Substitutions in an antibody against a DUF6894 domain protein

The target is a DUF6894 domain-containing protein from Microvirga sp. VF16: MRCYFHLVSGHNVIADDTGIDVANLQTAEAEARKAIQELRREGEEADEIWDDWQLNVADAAGRVLLSLPLKAVL

The starting antibody Fv, with heavy and light chains each numbered sequentially, is: VH: EVQLVESGGGLVQPGGSLRLSCAASGFIFALHSMSWVRQAPGKGPEWVANIKLFDGKKHYVDSVKGRFTISRDNAKNSLYLQMNSLRAEDTAVYYCARYRGRENLFLYWGQGTLVTVSS VL: DIQMTQSPSSLSASVGDRVTVTCRASEFISNKLNWYQQKPGKAPKVLIYAADNLESGVPSRFSGSGSGTDFTLTISSLQPEDFATYYCQQGYSYPLTFGQGTKLEIK

Backbone model:
């Protein structure tokens, strides 16, 4: 299945327009958690910008399959 | 595995222009800040430009401000460097790099593309 | 701009030796100092970040120390694959700057 990983906060979207192929939703969740761990290392010394952001895993139709707040992933 | 592949280098006369491209794979490109870093023959690396993830802000070393433009196309997993008004001192291998903002470091680098500015 | 000065510019060593190289910043950079290894014909690779943190996948014979303006990279027992050029880079302020390198040669 092809999944798209969008960063969202209110109206703001940083879109993943290419996506990646994953075997199942469990694998998609693992990729999402890995991406969030890397995103937390993009932040400056203060991570406040990311506190209101979440990562949405969507299918090709744009349906959100999974939503993970950035602050909820260590 | 993370891969970054630069292209568009070559020989160009002073005052000329080149556009470098970097094709990314093995990671979700849209979710990372990106950089260009160059290395002149026999010298250490020199940071050239960043494009930041969240706000899209672009930063440049002073020697290229007004001449170089960093840009990205997330739909194509691609990073670009438009280089105008080229000078001999711009001669270097140009690397595309995935930037890590917490430590302000360049985590993954491509193999580089050579730009030679000479008459 | 923050100038980074590496010392020595080159050195020769044997496999198994303990090697130290130094990096000095022209002004205070806290612990915001990163170390890279570059082999001929290859791009640099991160070894150490924030002065003393080993990047994932880097052998434990590499270590970093220092704070403020004076920093050291140490290789505890030199291996054949460690012959390369080493660069320090400050991540404290723009423009981000590198040292000119320390070339480590066999014997």
């Amino acid at each position: 299945m092809r999944c798209y990983f969008h960063l969202v906060s209110g109206h703001n979207v940083i879109a993943d327009d290419t996506g990646i192929d994953v075997a199942n939703l469990q694998t998609a969740e693992a990729e999402a958690r890995k991406a969030i761990q890397e995103l937390r290392r993009e932040g400056e010394e203060a991570d406040e910008i990311w506190d209101d952001w979440q990562l949405n895993v969507a299918d090709a139709a744009g349906r959100v399959l999974l939503s993970l707040p950035l602050k909820a992933v260590l | 595995e993370v891969q970054l592949v630069e292209s568009g280098g070559g020989l160009v006369q002073p005052g000329g222009s080149l556009r470098l491209s970097c094709a990314a794979s093995g990671f979700i490109f849209a979710l990372h800040s990106m950089s260009w870093v160059r290395q002149a023959p026999g010298k250490g690396p020199e940071w050239v430009a960043n494009i930041k993830l969240f706000d899209g802000k672009k930063h440049y070393v002073d020697s290229v401000k007004g001449r170089f433009t960093i840009s990205r196309d997330n739909a194509k997993n691609s990073l670009y460097l438009q280089m105008n008004s080229l000078r001999a001192e711009d001669t270097a291998v140009y690397y595309c790099a995935r930037y890590r903002g917490r430590e302000n470091l360049f985590l993954y680098w491509g193999q580089g593309t050579l730009v030679t500015v000479s008459s | 701009d923050i100038q980074m000065t590496q010392s020595p510019s080159s050195l020769s060593a044997s496999v198994g030796d303990r090697v130290t190289v130094t990096c000095r910043a022209s002004e205070f950079i806290s612990n915001k100092l990163n170390w890279y290894q570059q082999k001929p014909g290859k791009a640099p690779k991160v070894l150490i970040y924030a002065a003393d943190n080993l990047e994932s996948g880097v052998p434990s014979r590499f270590s970093g120390s220092g704070s403020g303006t004076d920093f050291t990279l140490t290789i505890s027992s030199l291996q054949p694959e460690d012959f390369a050029t080493y660069y320090c880079q400050q991540g404290y302020s723009y423009p981000l700057t590198f040292g000119q390198g320390t070339k480590l040669e066999i014997k």

All structures here are computer models, and every binding outcome is predicted from them rather than measured.

Would you rate heavy S33R as positive, negative or null for predicted affinity?

Result: Null, most likely. Heavy S33 in CDR-H1 has no lasting contact, whereas arginine forms a salt bridge with target E45. Meanwhile heavy R98 loses its bridge to target E38, so the changes may cancel. The starting design remains the running best.

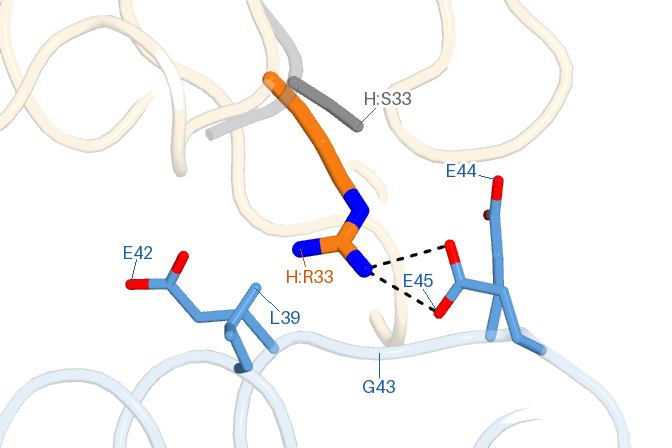
Heavy S33R near target E42, E44 and E45, with the old side chain gray, the new one orange and target residues blue. Throughout, dashed lines are the polar contacts of just the one model drawn; the discussion ignores those that don't recur across predictions.

Is heavy I28R + L31F + F54L predicted to be a poorer binder than the running best?

Result: Yes, predicted poorer. In CDR-H1, heavy R28 pairs with target D16 but gives up isoleucine's packing on target F5, while heavy F31 reaches more hydrophobic residues than leucine does. In CDR-H2, heavy L54 meets the same partners as phenylalanine with a smaller side chain. Heavy N77, in the framework, also lets go of target T18. Lost packing may outweigh the gains, but no single substitution can be blamed. None is kept.

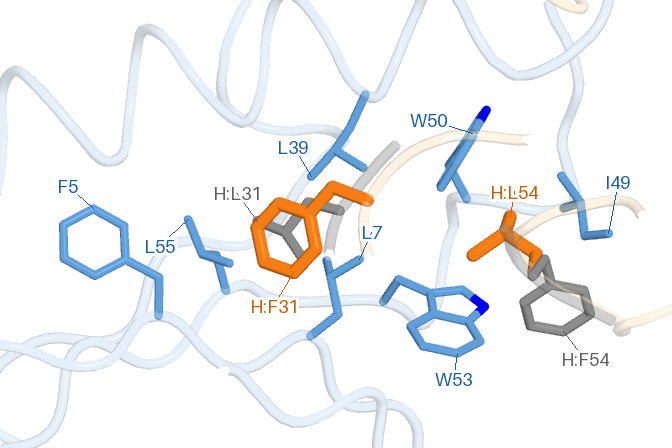
Heavy L31F and F54L with target F5, L7, I49 and W53.

Is modelled binding diminished in the heavy E103R mutant?

Result: No, it is about the same. Heavy E103 in CDR-H3 only grazes target R41, and arginine finds no stable partner. Reversing a charge this peripheral seems to matter little, and the running best stands.

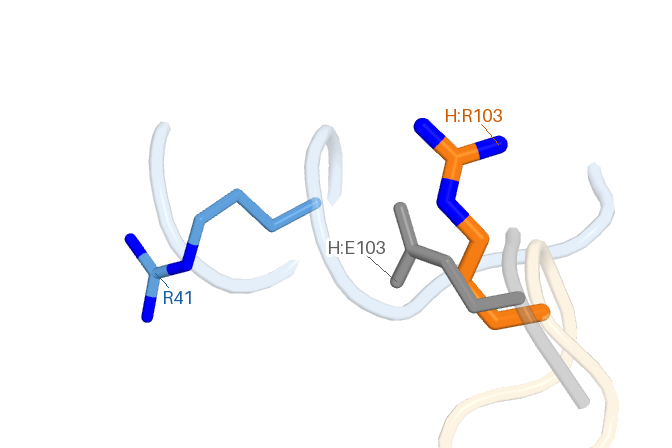
Heavy E103R beside target R41.

Is heavy F54W predicted to be the better binder here?

Result: Yes, predicted better. Heavy F54 rests against target I49, W50 and W53. Tryptophan leaves W50, keeps the other two and adds target L7, I14, E45 and A46. Its larger ring probably covers this mostly hydrophobic surface more fully, outweighing a lost salt bridge between heavy K52 and target E44. This mutant becomes the running best.

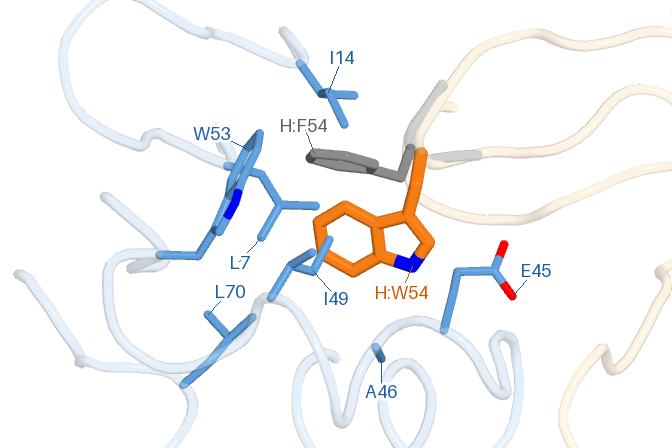
Heavy F54W among target L7, I14, E45, I49 and W53.

Would heavy L31F + H32K + G101P likely compromise the hold on the target?

Result: Unlikely; the hold is predicted to tighten. Heavy L31 touches only target L7, but phenylalanine also reaches target F5, I14, A35, L39 and L55. Heavy K32 replaces histidine's hydrogen bonds to target E38 and E42 with salt bridges, a natural fit for two acidic side chains. In CDR-H3, heavy P101 trades glycine's backbone hydrogen bond with target E42 for packing against target E44. The credit belongs to the set, and all three enter the running best.

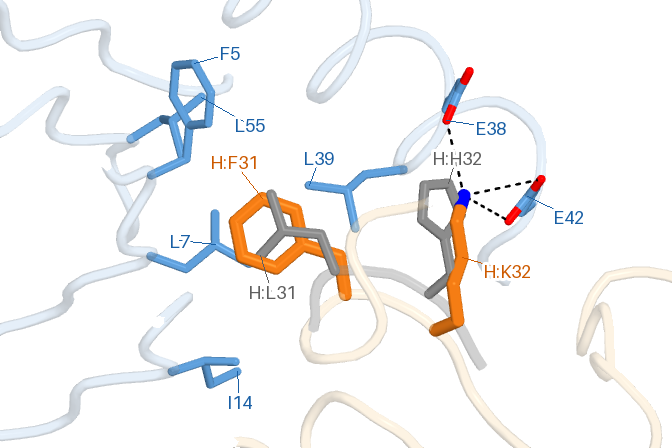
Heavy L31F and H32K with target F5, L7, E38, L39 and E42.

How would you rate heavy K58T for predicted affinity: positive, negative or null?

Result: Null, most likely. Neither lysine nor threonine at this CDR-H2 position engages the target, which probably explains the indifference. The substitution is not kept.

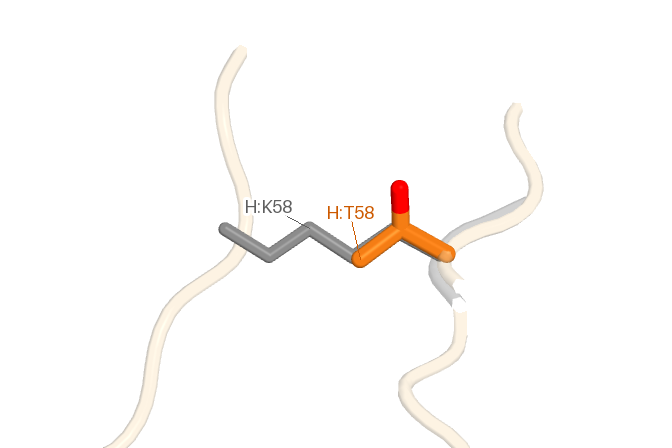
Heavy K58T, with no target residue close enough to draw.

Is heavy Y99W + E103D + L107G expected to be a poorer binder than the running best?

Result: No, it is expected to be better. None of these CDR-H3 positions holds a steady target contact before or after, and heavy R98 even loses a salt bridge to target E42. The contacts do not explain the gain, though a change in loop shape or flexibility might. All three join the running best.

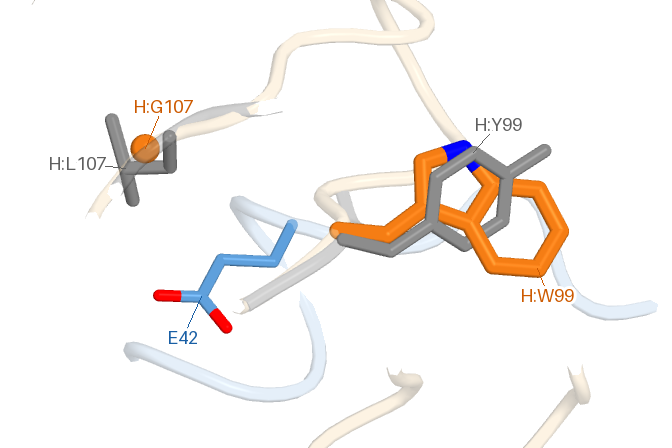
Heavy L107G and Y99W, with target E42.

Is predicted binding diminished in heavy F31Y + R100Y + R102K?

Result: Yes, greatly diminished. Heavy Y31 hydrogen-bonds to the backbone of target F5 but loses target H6 and I14, and its hydroxyl may sit poorly in so hydrophobic a pocket. Heavy Y100 leans on target E42, as arginine does. Heavy K102, in CDR-H3, lacks arginine's side-chain hydrogen bonds to the backbone of target R40, R41 and G43. Either position 31 or 102 could be responsible, and the mutant is dropped.

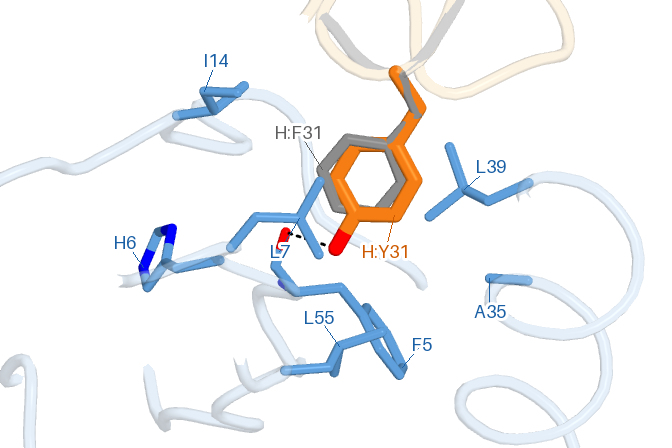
Heavy F31Y among target F5, L7, I14, L39 and L55.

Is heavy R102Y predicted to bind better than the running best?

Result: No, predicted worse. Tyrosine keeps the backbone-to-backbone bond with target E42 and the packing on target G43, but loses all three side-chain hydrogen bonds. Arginine's guanidinium group can donate to several backbone carbonyls at once, which probably suits the spot where the target helix turns into a loop. Heavy R102 stays.

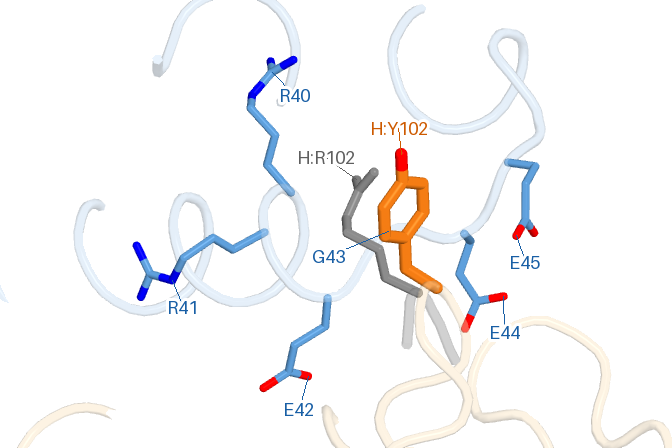
Heavy R102Y beside target R40, R41, E42 and G43.

Would heavy F31L + K32H + W54F likely loosen the hold on the target?

Result: Yes, the modelled hold loosens. These substitutions restore three starting residues. Heavy L31 shrinks back to touching target L7 alone, heavy H32 cannot sustain the salt bridges to target E38 and E42, and heavy F54 lacks the hydrogen bond that tryptophan now makes to target E45. This supports the earlier choices as a group, and the running best keeps them.

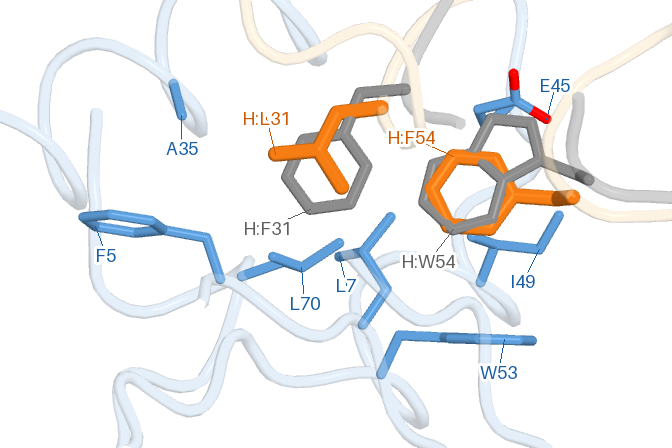
Heavy W54F and F31L with target F5, L7, E45, I49 and W53.

Is heavy K32Y positive, negative or null for predicted affinity?

Result: Strongly negative, most likely. Tyrosine hydrogen-bonds to target E38 and lies against target E42, but both of lysine's salt bridges vanish. Heavy W54 also loses target E45. Since histidine likewise offers only hydrogen bonds and packing here, positive charge appears to be what this acidic pair rewards. Heavy K32 stays.

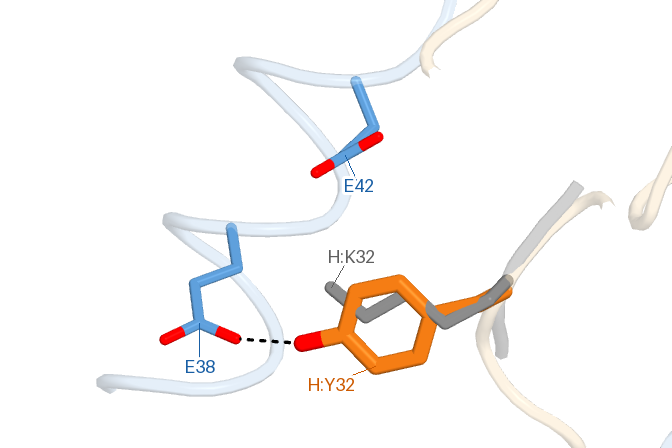
Heavy K32Y facing target E38 and E42.

Is heavy I28F + R100K + R102N predicted to be a poorer binder than the running best?

Result: Yes, predicted far poorer. Heavy F28 adds target I20 and A35 to isoleucine's contacts, and heavy K100 still rests on target E42. The short side chain of heavy N102 bonds to the backbone of target R41 only, missing R40 and G43. That fits the other replacements of this arginine, although the accompanying substitutions may contribute. None is carried forward.

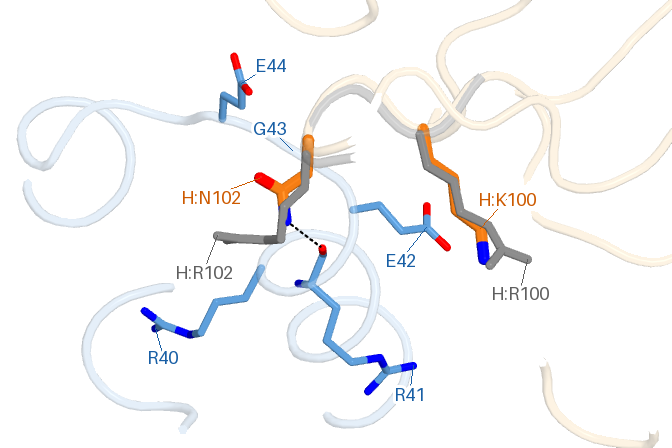
Heavy R102N and R100K along target R40 through E44.

Is computed binding diminished in the heavy A30T mutant?

Result: Yes, sharply diminished. Heavy A30 in CDR-H1 just brushes target I14 and A15. Threonine packs against A15, while neighboring heavy F31 loses target I14. The branched side chain may nudge the loop out of place, but these small contact changes hardly account for so large a drop. Alanine stays.

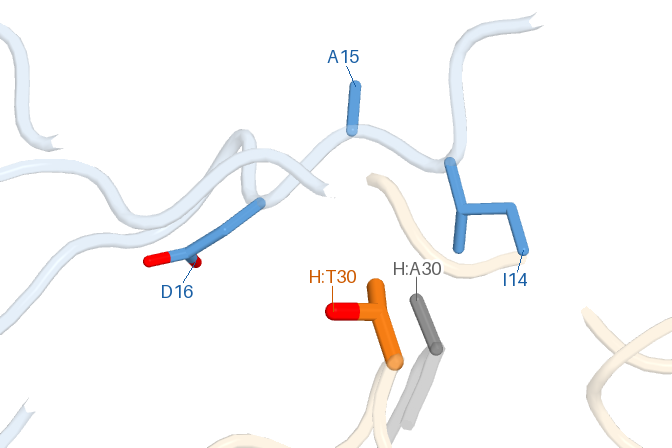
Heavy A30T against target I14, A15 and D16.

Is heavy W54F + W99F + P101G predicted to be the better binder here?

Result: No, predicted far worse. Heavy F54 picks up target W50 but loses target L7, I14 and L39 and the hydrogen bond to E45. Heavy 99 stays out of contact, and heavy G101 regains a backbone bond to target E42 where proline only skims the surface. The smaller ring at 54 is a plausible cause, perhaps alongside a more flexible CDR-H3. The running best is unchanged.

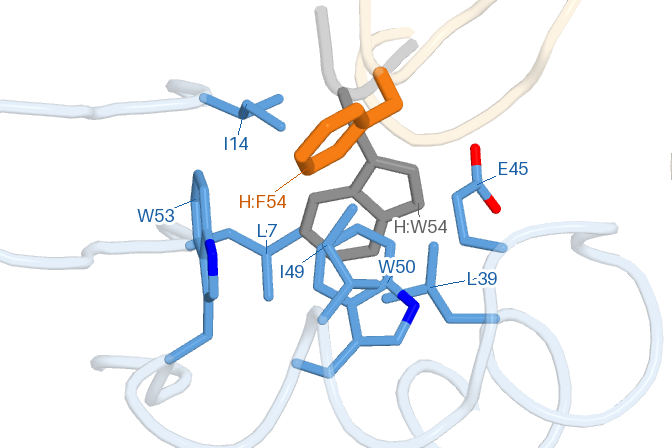
Heavy W54F among target L7, I14, L39, E45 and W53.

Would heavy I28T + F31M + K52T likely compromise the hold on the target?

Result: Yes, severely, according to the prediction. The substitutions remove heavy I28 from target F5 and D16, the heavy F31 ring from its pocket, and heavy K52, in CDR-H2, from a glancing contact with target E45. The mutant has no reliable modelled placement, so its contacts cannot be read. Weakened hydrophobic anchoring is one possible cause, and the mutant is set aside.

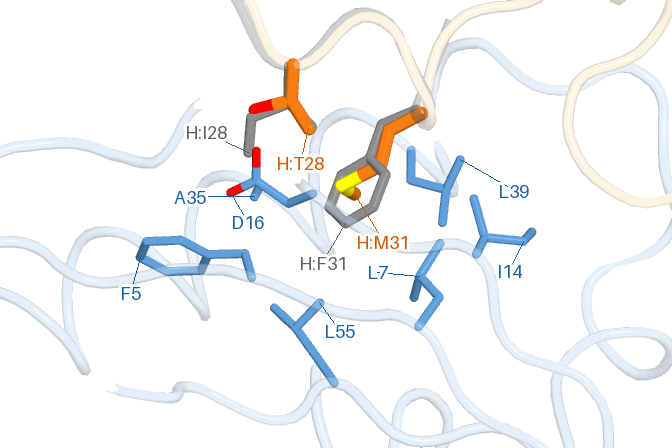
Heavy F31M and I28T with target F5, L7, D16 and L39.

The overall best carries heavy L31F + H32K + F54W + Y99W + G101P + E103D + L107G. It has a confidently modelled interface and is predicted to bind far better than the start.

Its sequence is: VH: EVQLVESGGGLVQPGGSLRLSCAASGFIFAFKSMSWVRQAPGKGPEWVANIKLWDGKKHYVDSVKGRFTISRDNAKNSLYLQMNSLRAEDTAVYYCARWRPRDNLFGYWGQGTLVTVSS VL: DIQMTQSPSSLSASVGDRVTVTCRASEFISNKLNWYQQKPGKAPKVLIYAADNLESGVPSRFSGSGSGTDFTLTISSLQPEDFATYYCQQGYSYPLTFGQGTKLEIK

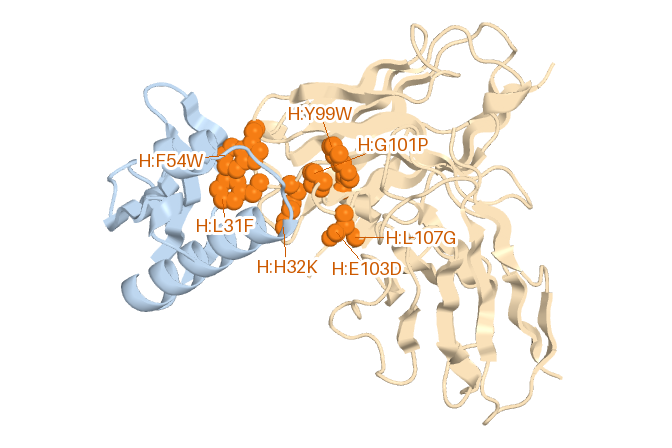
The whole final complex, with the target pale blue, the binder pale orange and side chains that differ from the start as orange spheres.

The predictions favor a heavy-chain interface built on two aromatic and two positively charged side chains. Phenylalanine at heavy 31 fills the pocket around target F5, L7, L39 and L55, and tryptophan at heavy 54 spans target L7, I14, I49 and W53 while bonding to E45. Lysine at heavy 32 pairs with target E38 and E42, and arginine at heavy 102 grips the target backbone at R40, R41 and G43. Heavy I28, N77 and R100 add supporting contacts, though none is tested alone. Heavy W99, D103 and G107 are favored as a set, for reasons the contacts leave open.

The predictions disfavor a smaller side chain at heavy 54, tyrosine at 32, threonine in place of the small alanine at 30, and every tested replacement of R102. Mutants that give up F31 also fare worse, always alongside other substitutions. An extra salt bridge or a longer list of contacts does not by itself promise a better predicted binder.